The binder covers a patch on an RDAC family protein from Traorella where a helix lies beside a strand and a glycine-rich loop. The helix offers phenylalanine rings to bury, the strand and loop offer a histidine and backbone groups for hydrogen bonding, and charged residues line the rim.

Target sequence: MAEINFSHIFDINQLFKKKEIDYSIHLFGGCSSCGAYLICEGETVERKQLEAIMNDYFKEKWLKVHLSDDLSLSVESLLK

Starting design, a helical minibinder of 94 residues: SRRRAAREIIDAIAEVAREDPGFFEKFMNGSDAEKERLRRQSPASDRWFDVMNSKMGSLSARLIMRLYDVIEDNIGDADAIKREAERVAEEELN

Modelled complex:
């Protein structure tokens, strides 16, 4: 089962900060299995651009994310 | 509760920082392999990973980001990390 964990959250937030992207990523509920979402904290960026940045990070981990209109994230494993 | 989740996270951060003052500097700059090694470094580091994974979503994103700032700003000083994290949590939860 594919899921985004705390280390992923930390790395993506650092990546956004370094790229001056005013978004952050956070977990739904109290645990990593509840899913993740983005929060826009400033200027909007196109979802496809945010998705591409995150997927560049996730590809070497054999994961791929999809960012929905409501900024929720779904994750799939690239390993069968 | 949010207060309990914050307490658990702060206590875990402080314990790790006390055990290894350089832990968070290594974590923040570490590759996946380095972060995995840090997770396995001690029972305290393993607990910190578990607490973050299970409890961070109970707290606002703003509080979590401020806690990261506290850690980054006070690398190597476990007492300062604990003190400032407690202050920040009190501000955000009240």
């Amino acid at each position: 089962m594919a899921e985004i964990n705390f280390s992923h959250i930390f790395d993506i937030n650092q990546l956004f900060k370094k790229k001056e992207i005013d978004y952050s990523i956070h977990l739904f509920g109290g645990c990593s299995s509840c899913g993740a979402y983005l929060i826009c904290e400033g200027e909007t960026v196109e979802r496809k651009q945010l998705e591409a940045i995150m997927n560049d990070y996730f590809k070497e981990k054999w994961l791929k994310v999809h960012l929905s209109d409501d900024l929720s994230l779904s994750v799939e494993s690239l390993l069968k | 509760s949010r207060r309990r989740a914050a307490r658990e996270i702060i206590d875990a951060i402080a314990e790790v920082a006390r055990e290894d003052p350089g832990f968070f500097e290594k974590f923040m700059n570490g590759s996946d392999a380095e972060k995995e090694r840090l997770r396995r470094q001690s029972p305290a580091s393993d607990r910190w990973f578990d607490v973050m994974n299970s409890k961070m979503g109970s707290l606002s994103a703003r509080l979590i980001m401020r806690l990261y700032d506290v850690i980054e700003d006070n690398i190597g000083d476990a007492d300062a990390i604990k003190r400032e994290a407690e202050r920040v949590a009190e501000e955000e939860l009240n």

All effects on binding described here, like the structures behind them, are computed rather than measured. Each mutant makes one change in the binder and is compared with the reference, the best design up to that point.

## Y68W

Y68, in binder helix 5, lies against the target's F6 and F10. Y68W is predicted to improve binding and becomes the reference. The tryptophan keeps F10 but gives up F6; elsewhere, binder N53 settles against F6 and binder D69 loses its salt bridge to the target's K17. The broader ring may cover F10 well enough to outweigh those losses.

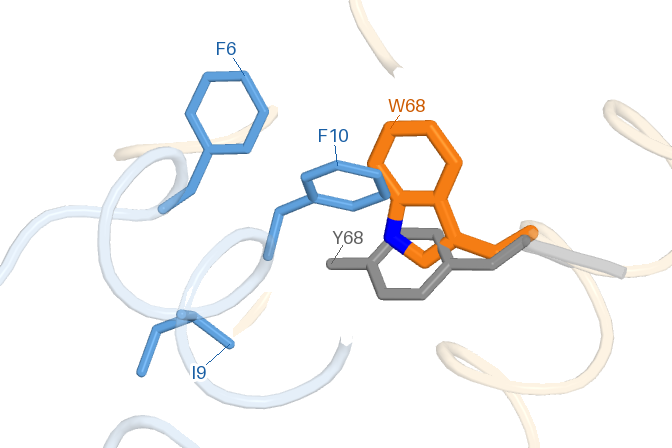
Y68W beside target F6, I9 and F10, with the old side chain in gray, the new one in orange and target residues in blue. Throughout, dashed lines are the polar contacts of just the one model drawn; the text follows the consensus of the predictions, so the two can differ.

## F49Y

F49Y adds a hydroxyl to a helix 4 ring that rests on the target's F6. The modelled interaction gets much weaker, and the binder can no longer be placed reliably. Perhaps the hydroxyl lands where it has neither room nor a hydrogen-bond partner.

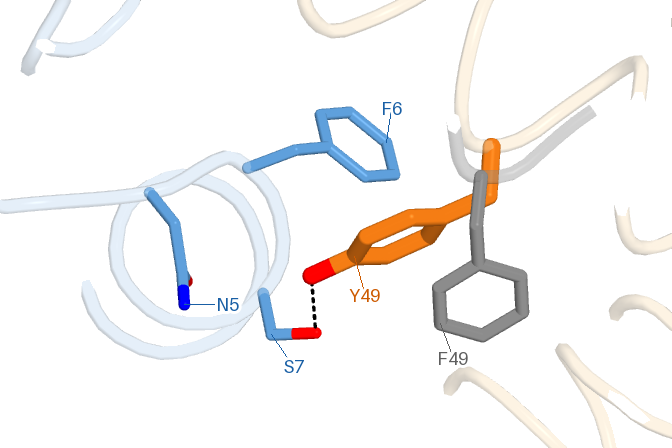
F49Y with target N5, F6 and S7.

## F27M

From helix 2, binder F27 touches the target's F6 and F10. F27M is strongly disfavored by the calculation, which finds no convincing arrangement for the complex. Methionine is still hydrophobic, so the shape and rigidity of the ring probably matter here.

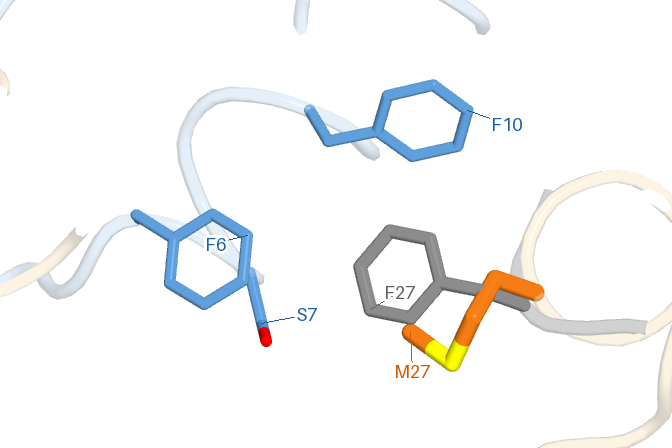
F27M laid onto the reference pose, with target F6, S7 and F10.

## M52N

M52N puts a short amide in place of a helix 4 methionine that contacts the target's F6. This mutant is predicted to bind far more weakly, and its docking is uncertain. A shorter, polar side chain would likely leave a gap in the nonpolar wall around F6.

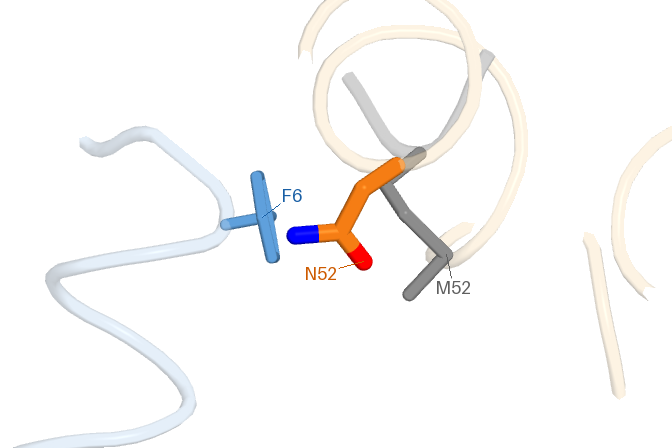
M52N superimposed on the reference pose, next to target F6.

## G57Q

In helix 4, binder G57 makes a main-chain hydrogen bond with the backbone of the target's G29. G57Q is predicted to impair binding. There is no trustworthy model of the new contacts, but backbones this close may leave little space for a side chain.

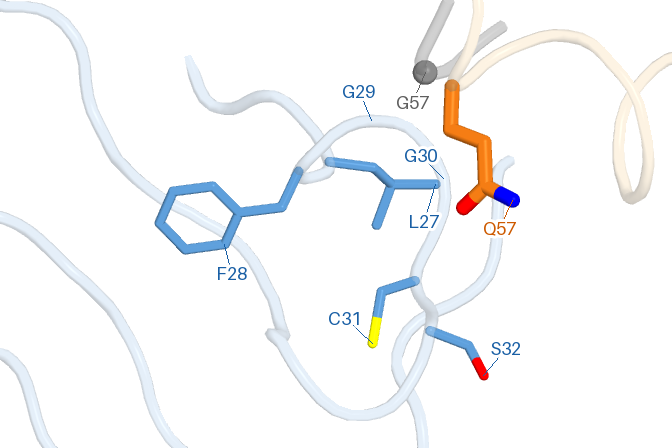
G57Q alongside the target segment from L27 to S32.

## W68I

W68I exchanges the tryptophan lying on the target's F10 for a branched aliphatic residue. The calculation disfavors it heavily and gives no dependable binding geometry. Taken with the starting tyrosine, this suggests that position 68 needs the reach and flat face of a large aromatic ring.

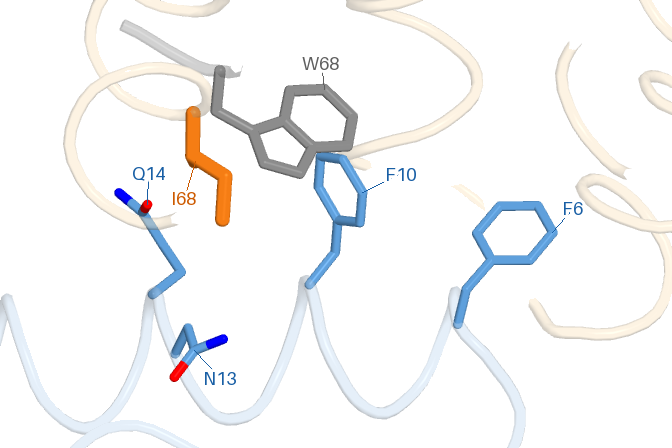
W68I with target F6, F10, N13 and Q14.

## A61T

Binder A61, early in helix 5, sits against H26 on the target's strand. A61T is predicted to be very harmful, leaving the binder's position unresolved. Threonine branches close to the backbone, which could both crowd the histidine and strain the helix.

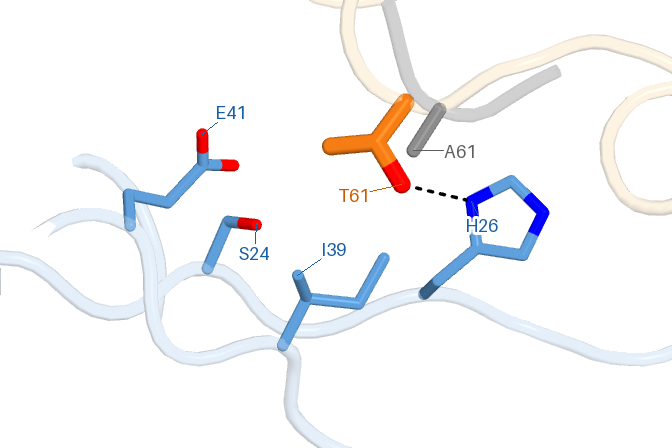
A61T near target S24, H26, I39 and E41.

## F49I

F49I keeps position 49 hydrophobic while removing the ring that meets the target's F6. Predicted binding is much weaker, with no well-defined complex. Since tyrosine also fares badly, the site seems to ask for a side chain that is both aromatic and wholly nonpolar.

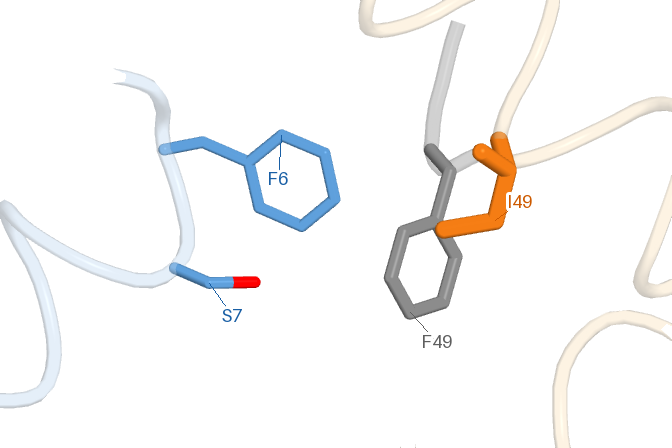
F49I beside target F6 and S7.

## A61M

A61M replaces the methyl group facing the target's H26 with a long, flexible chain. The change is predicted to impair binding severely, and the model cannot settle on a placement. Methionine is unbranched and comfortable in helices, so added bulk is a likelier problem at this position than branching alone.

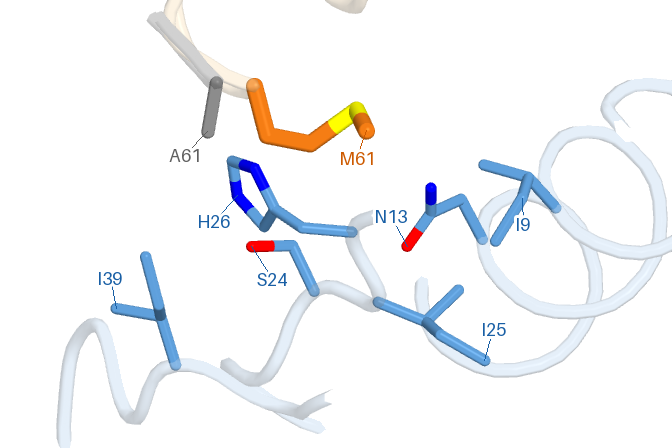
A61M among target I9, N13, S24, I25, H26 and I39.

## N53Q

Binder N53, in helix 4, touches the target's F6 and hydrogen-bonds to its backbone. With N53Q the modelled interaction gets stronger, and this change joins Y68W in the reference. Glutamine keeps the hydrogen bond but now lies against the target's N5 and S32, while binder M56 loses contact with target I9. The extra methylene plausibly lets the amide hold its partner while covering more of the neighbouring loops.

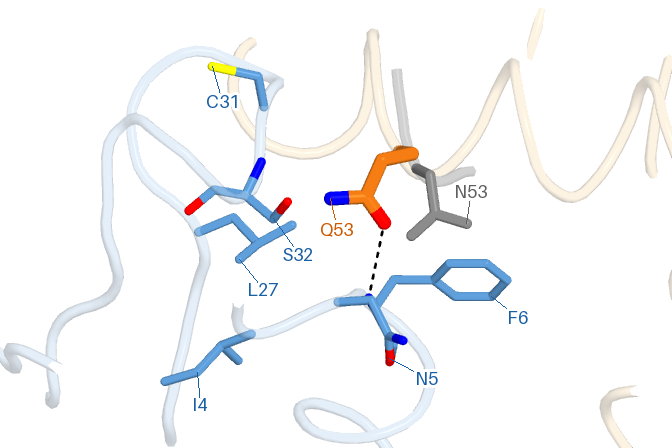
N53Q with target I4, N5, F6, L27, C31 and S32.

## A61L

A61L sets a leucine where alanine meets the target's H26. The mutant is predicted to bind much more weakly, and no credible docking emerges. As with threonine and methionine, the larger side chain may keep helix 5 from seating against the strand.

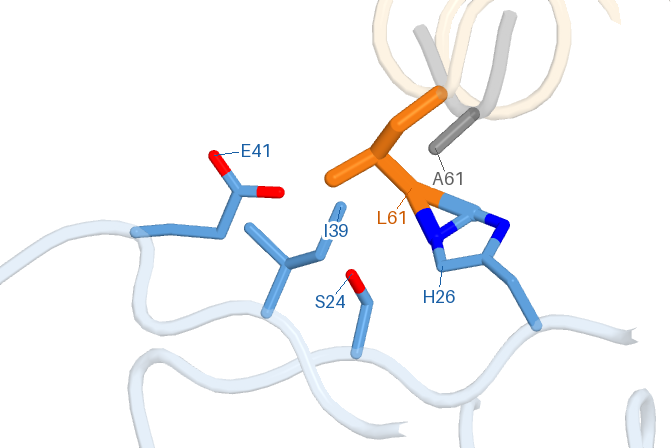
A61L near target S24, H26, I39 and E41.

## D32E

In helix 3, binder D32 forms a salt bridge with the target's K61 and lies near the like charge of target D11. D32E is strongly disfavored by the calculation. Glutamate still touches K61, but the salt bridge is gone. Elsewhere, binder M56 regains target I9, and at target H26 binder L59 gains a backbone hydrogen bond while M65 loses contact. The longer chain probably carries its charge past the point where it pairs well.

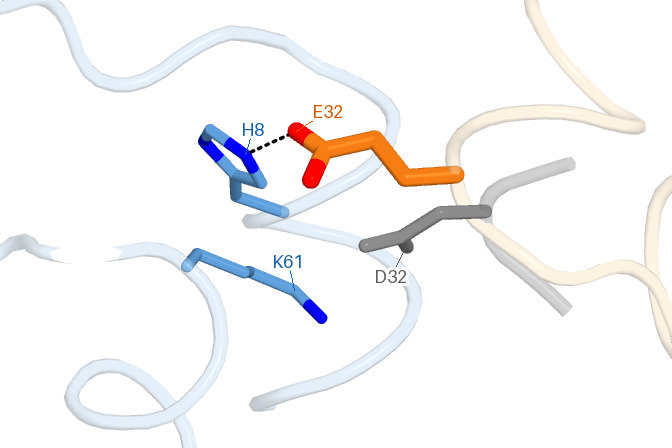
D32E with target H8 and K61.

## K35R

Binder K35, also in helix 3, makes a salt bridge with the target's D11. K35R is predicted to bind far more tightly and is carried forward with Y68W and N53Q. Arginine keeps the bridge, and binder D32 is no longer close to D11. At the target's H26, binder M56 and L59 gain backbone hydrogen bonds, and I64 makes contact as M65 lets go. The broad guanidinium group may pair better with D11 and let the whole binder seat more snugly, though these effects cannot be separated.

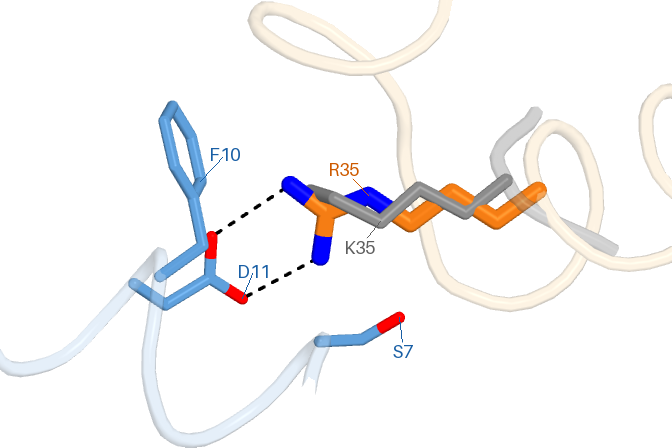
K35R beside target S7, F10 and D11.

## S60T

Binder S60, in the loop between helices 4 and 5, only grazes the target's H26. S60T is predicted to be harmless but brings no gain, so the reference keeps serine. Threonine is just as peripheral, which probably explains the indifference.

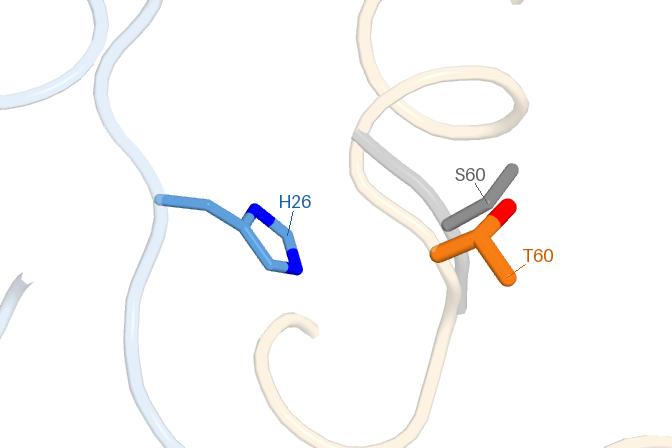
S60T next to target H26.

## L59N

In the same loop, L59 uses its backbone to hydrogen-bond with the target's H26. L59N makes the modelled interaction much weaker. Asparagine has no lasting contact with the target, and the losses spread: binder M56 loses its hydrogen bond to H26, F27 its contact with target S7, and F49 its contact with target F6. The leucine side chain may hold the loop in shape, so even a backbone contact can depend on the residue's identity.

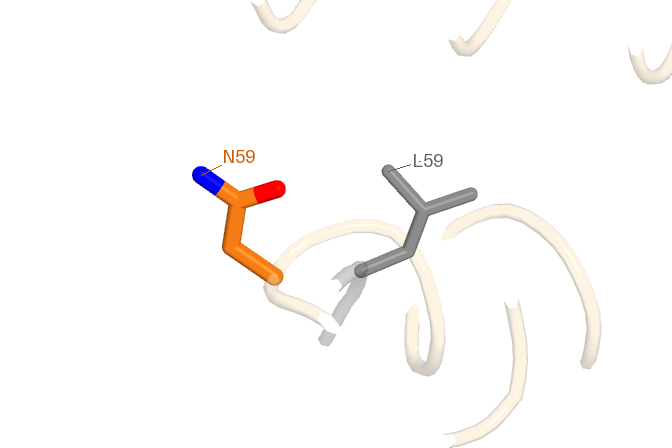
L59N, with no target residue close enough to be drawn.

## A61W

A61W brings the largest side chain to the alanine site opposite the target's H26. It is predicted to impair binding. The indole spreads over target H26, I39 and E41, but binder M56 trades its hydrogen bond to H26 for simple contact, and M65 leaves target N13. The new surface may partly repay the cost of bulk. The penalty is milder than for the other changes at 61, although those were made on earlier references.

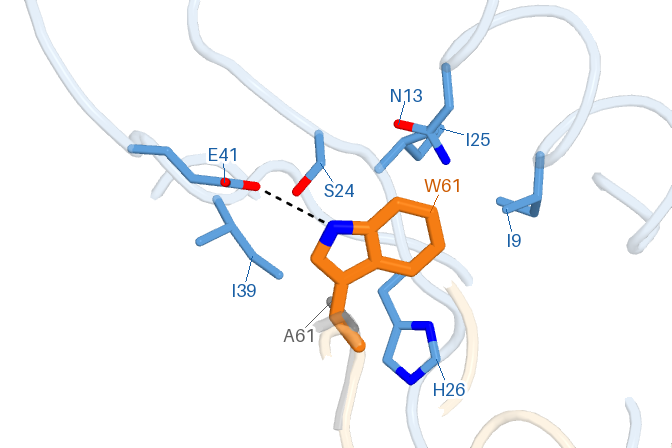
A61W with target residues including N13, H26, I39 and E41.

## I64L

Binder I64, in helix 5, leans on the target's H26, and I64L moves its branch point outward by one carbon. The calculation disfavors this by a wide margin. Leucine still reaches H26, but the backbone hydrogen bond from binder M56 to that histidine disappears. Isoleucine's shape may help align the histidine, though the contacts only partly explain so large an effect.

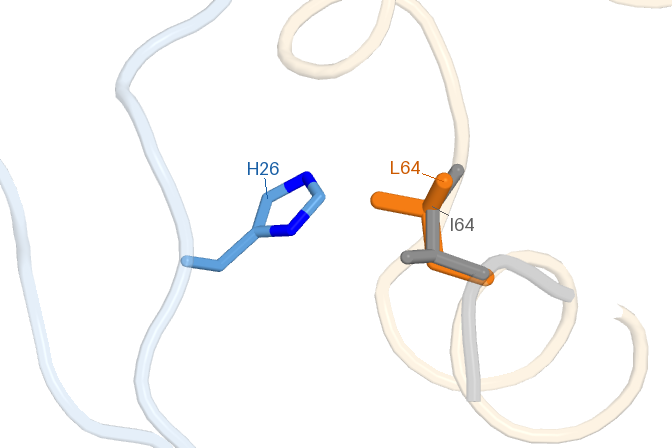
I64L beside target H26.

## F27R

F27R introduces a charge where the binder's phenylalanine now contacts target F6, S7 and F10. It is predicted to be very harmful, and the complex has no reliable geometry. Burying a guanidinium among these rings is probably costly, on top of losing the phenyl ring that methionine also cannot replace.

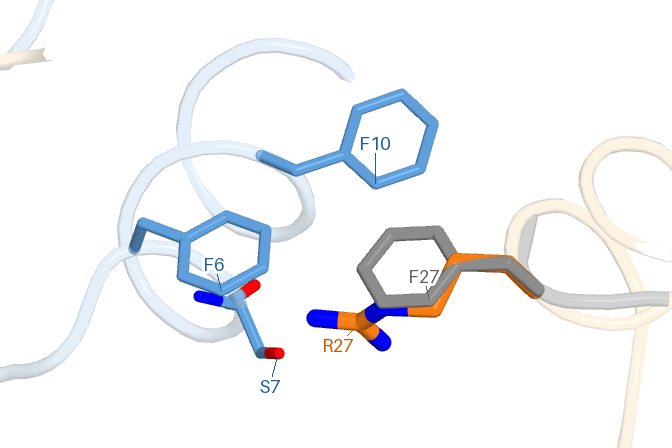
F27R laid onto the reference pose, with target F6, S7 and F10.

## D32P

D32P puts proline in place of the helix 3 aspartate paired with the target's K61. The modelled interaction gets weaker, and the reference stands. Proline hardly reaches the lysine. Both changes at this position forfeit the salt bridge, which points to that pairing as the useful feature.

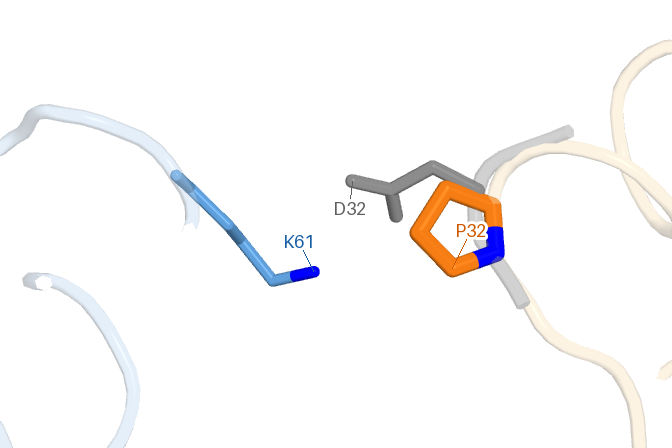
D32P near target K61.

## What this target wants

The best design carries Y68W, N53Q and K35R, and is predicted to bind far more tightly than the start, with a confidently modelled interface.

Final sequence: SRRRAAREIIDAIAEVAREDPGFFEKFMNGSDAERERLRRQSPASDRWFDVMQSKMGSLSARLIMRLWDVIEDNIGDADAIKREAERVAEEELN

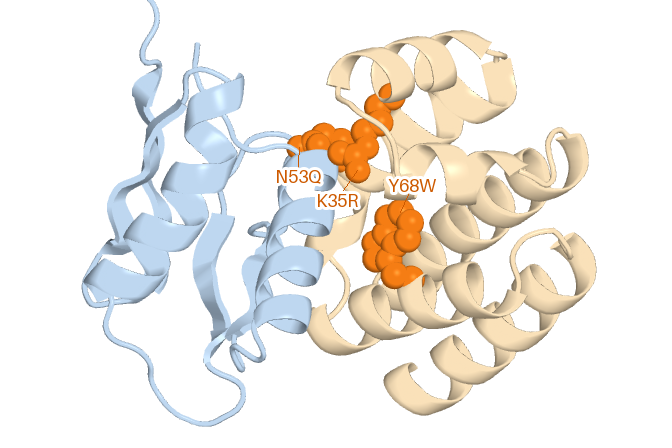
The final complex, with the target in pale blue, the binder in pale orange and the side chains changed by K35R, N53Q and Y68W as orange spheres.

The predictions favor a close-fitting nonpolar cradle for the target's helix. Binder F27, W48, F49, M52 and M56 surround target F6, while F27, M28 and W68 cover target F10. Among the residues tried, phenylalanine is preferred at 27 and 49, methionine at 52 and tryptophan at 68. The roles of M28, W48 and M56 rest on modelled contacts alone.

Around that core, the calculation favors polar side chains of particular length and shape: glutamine at 53 for the backbone of target F6, arginine at 35 for target D11, and aspartate at 32 for target K61. Along the target's strand and loop, it prefers glycine at binder position 57, leucine at 59, alanine at 61 and isoleucine at 64, with either serine or threonine at 60.

The predictions argue against adding polarity or removing rings around the target's F6 and F10, adding bulk at binder positions 57 and 61, and disturbing the salt bridge to target K61 or the hydrogen bonds to target H26. Chemical similarity is a poor guide on this surface: K35R and N53Q are predicted to help, while the equally conservative F49Y, D32E and I64L are strongly disfavored.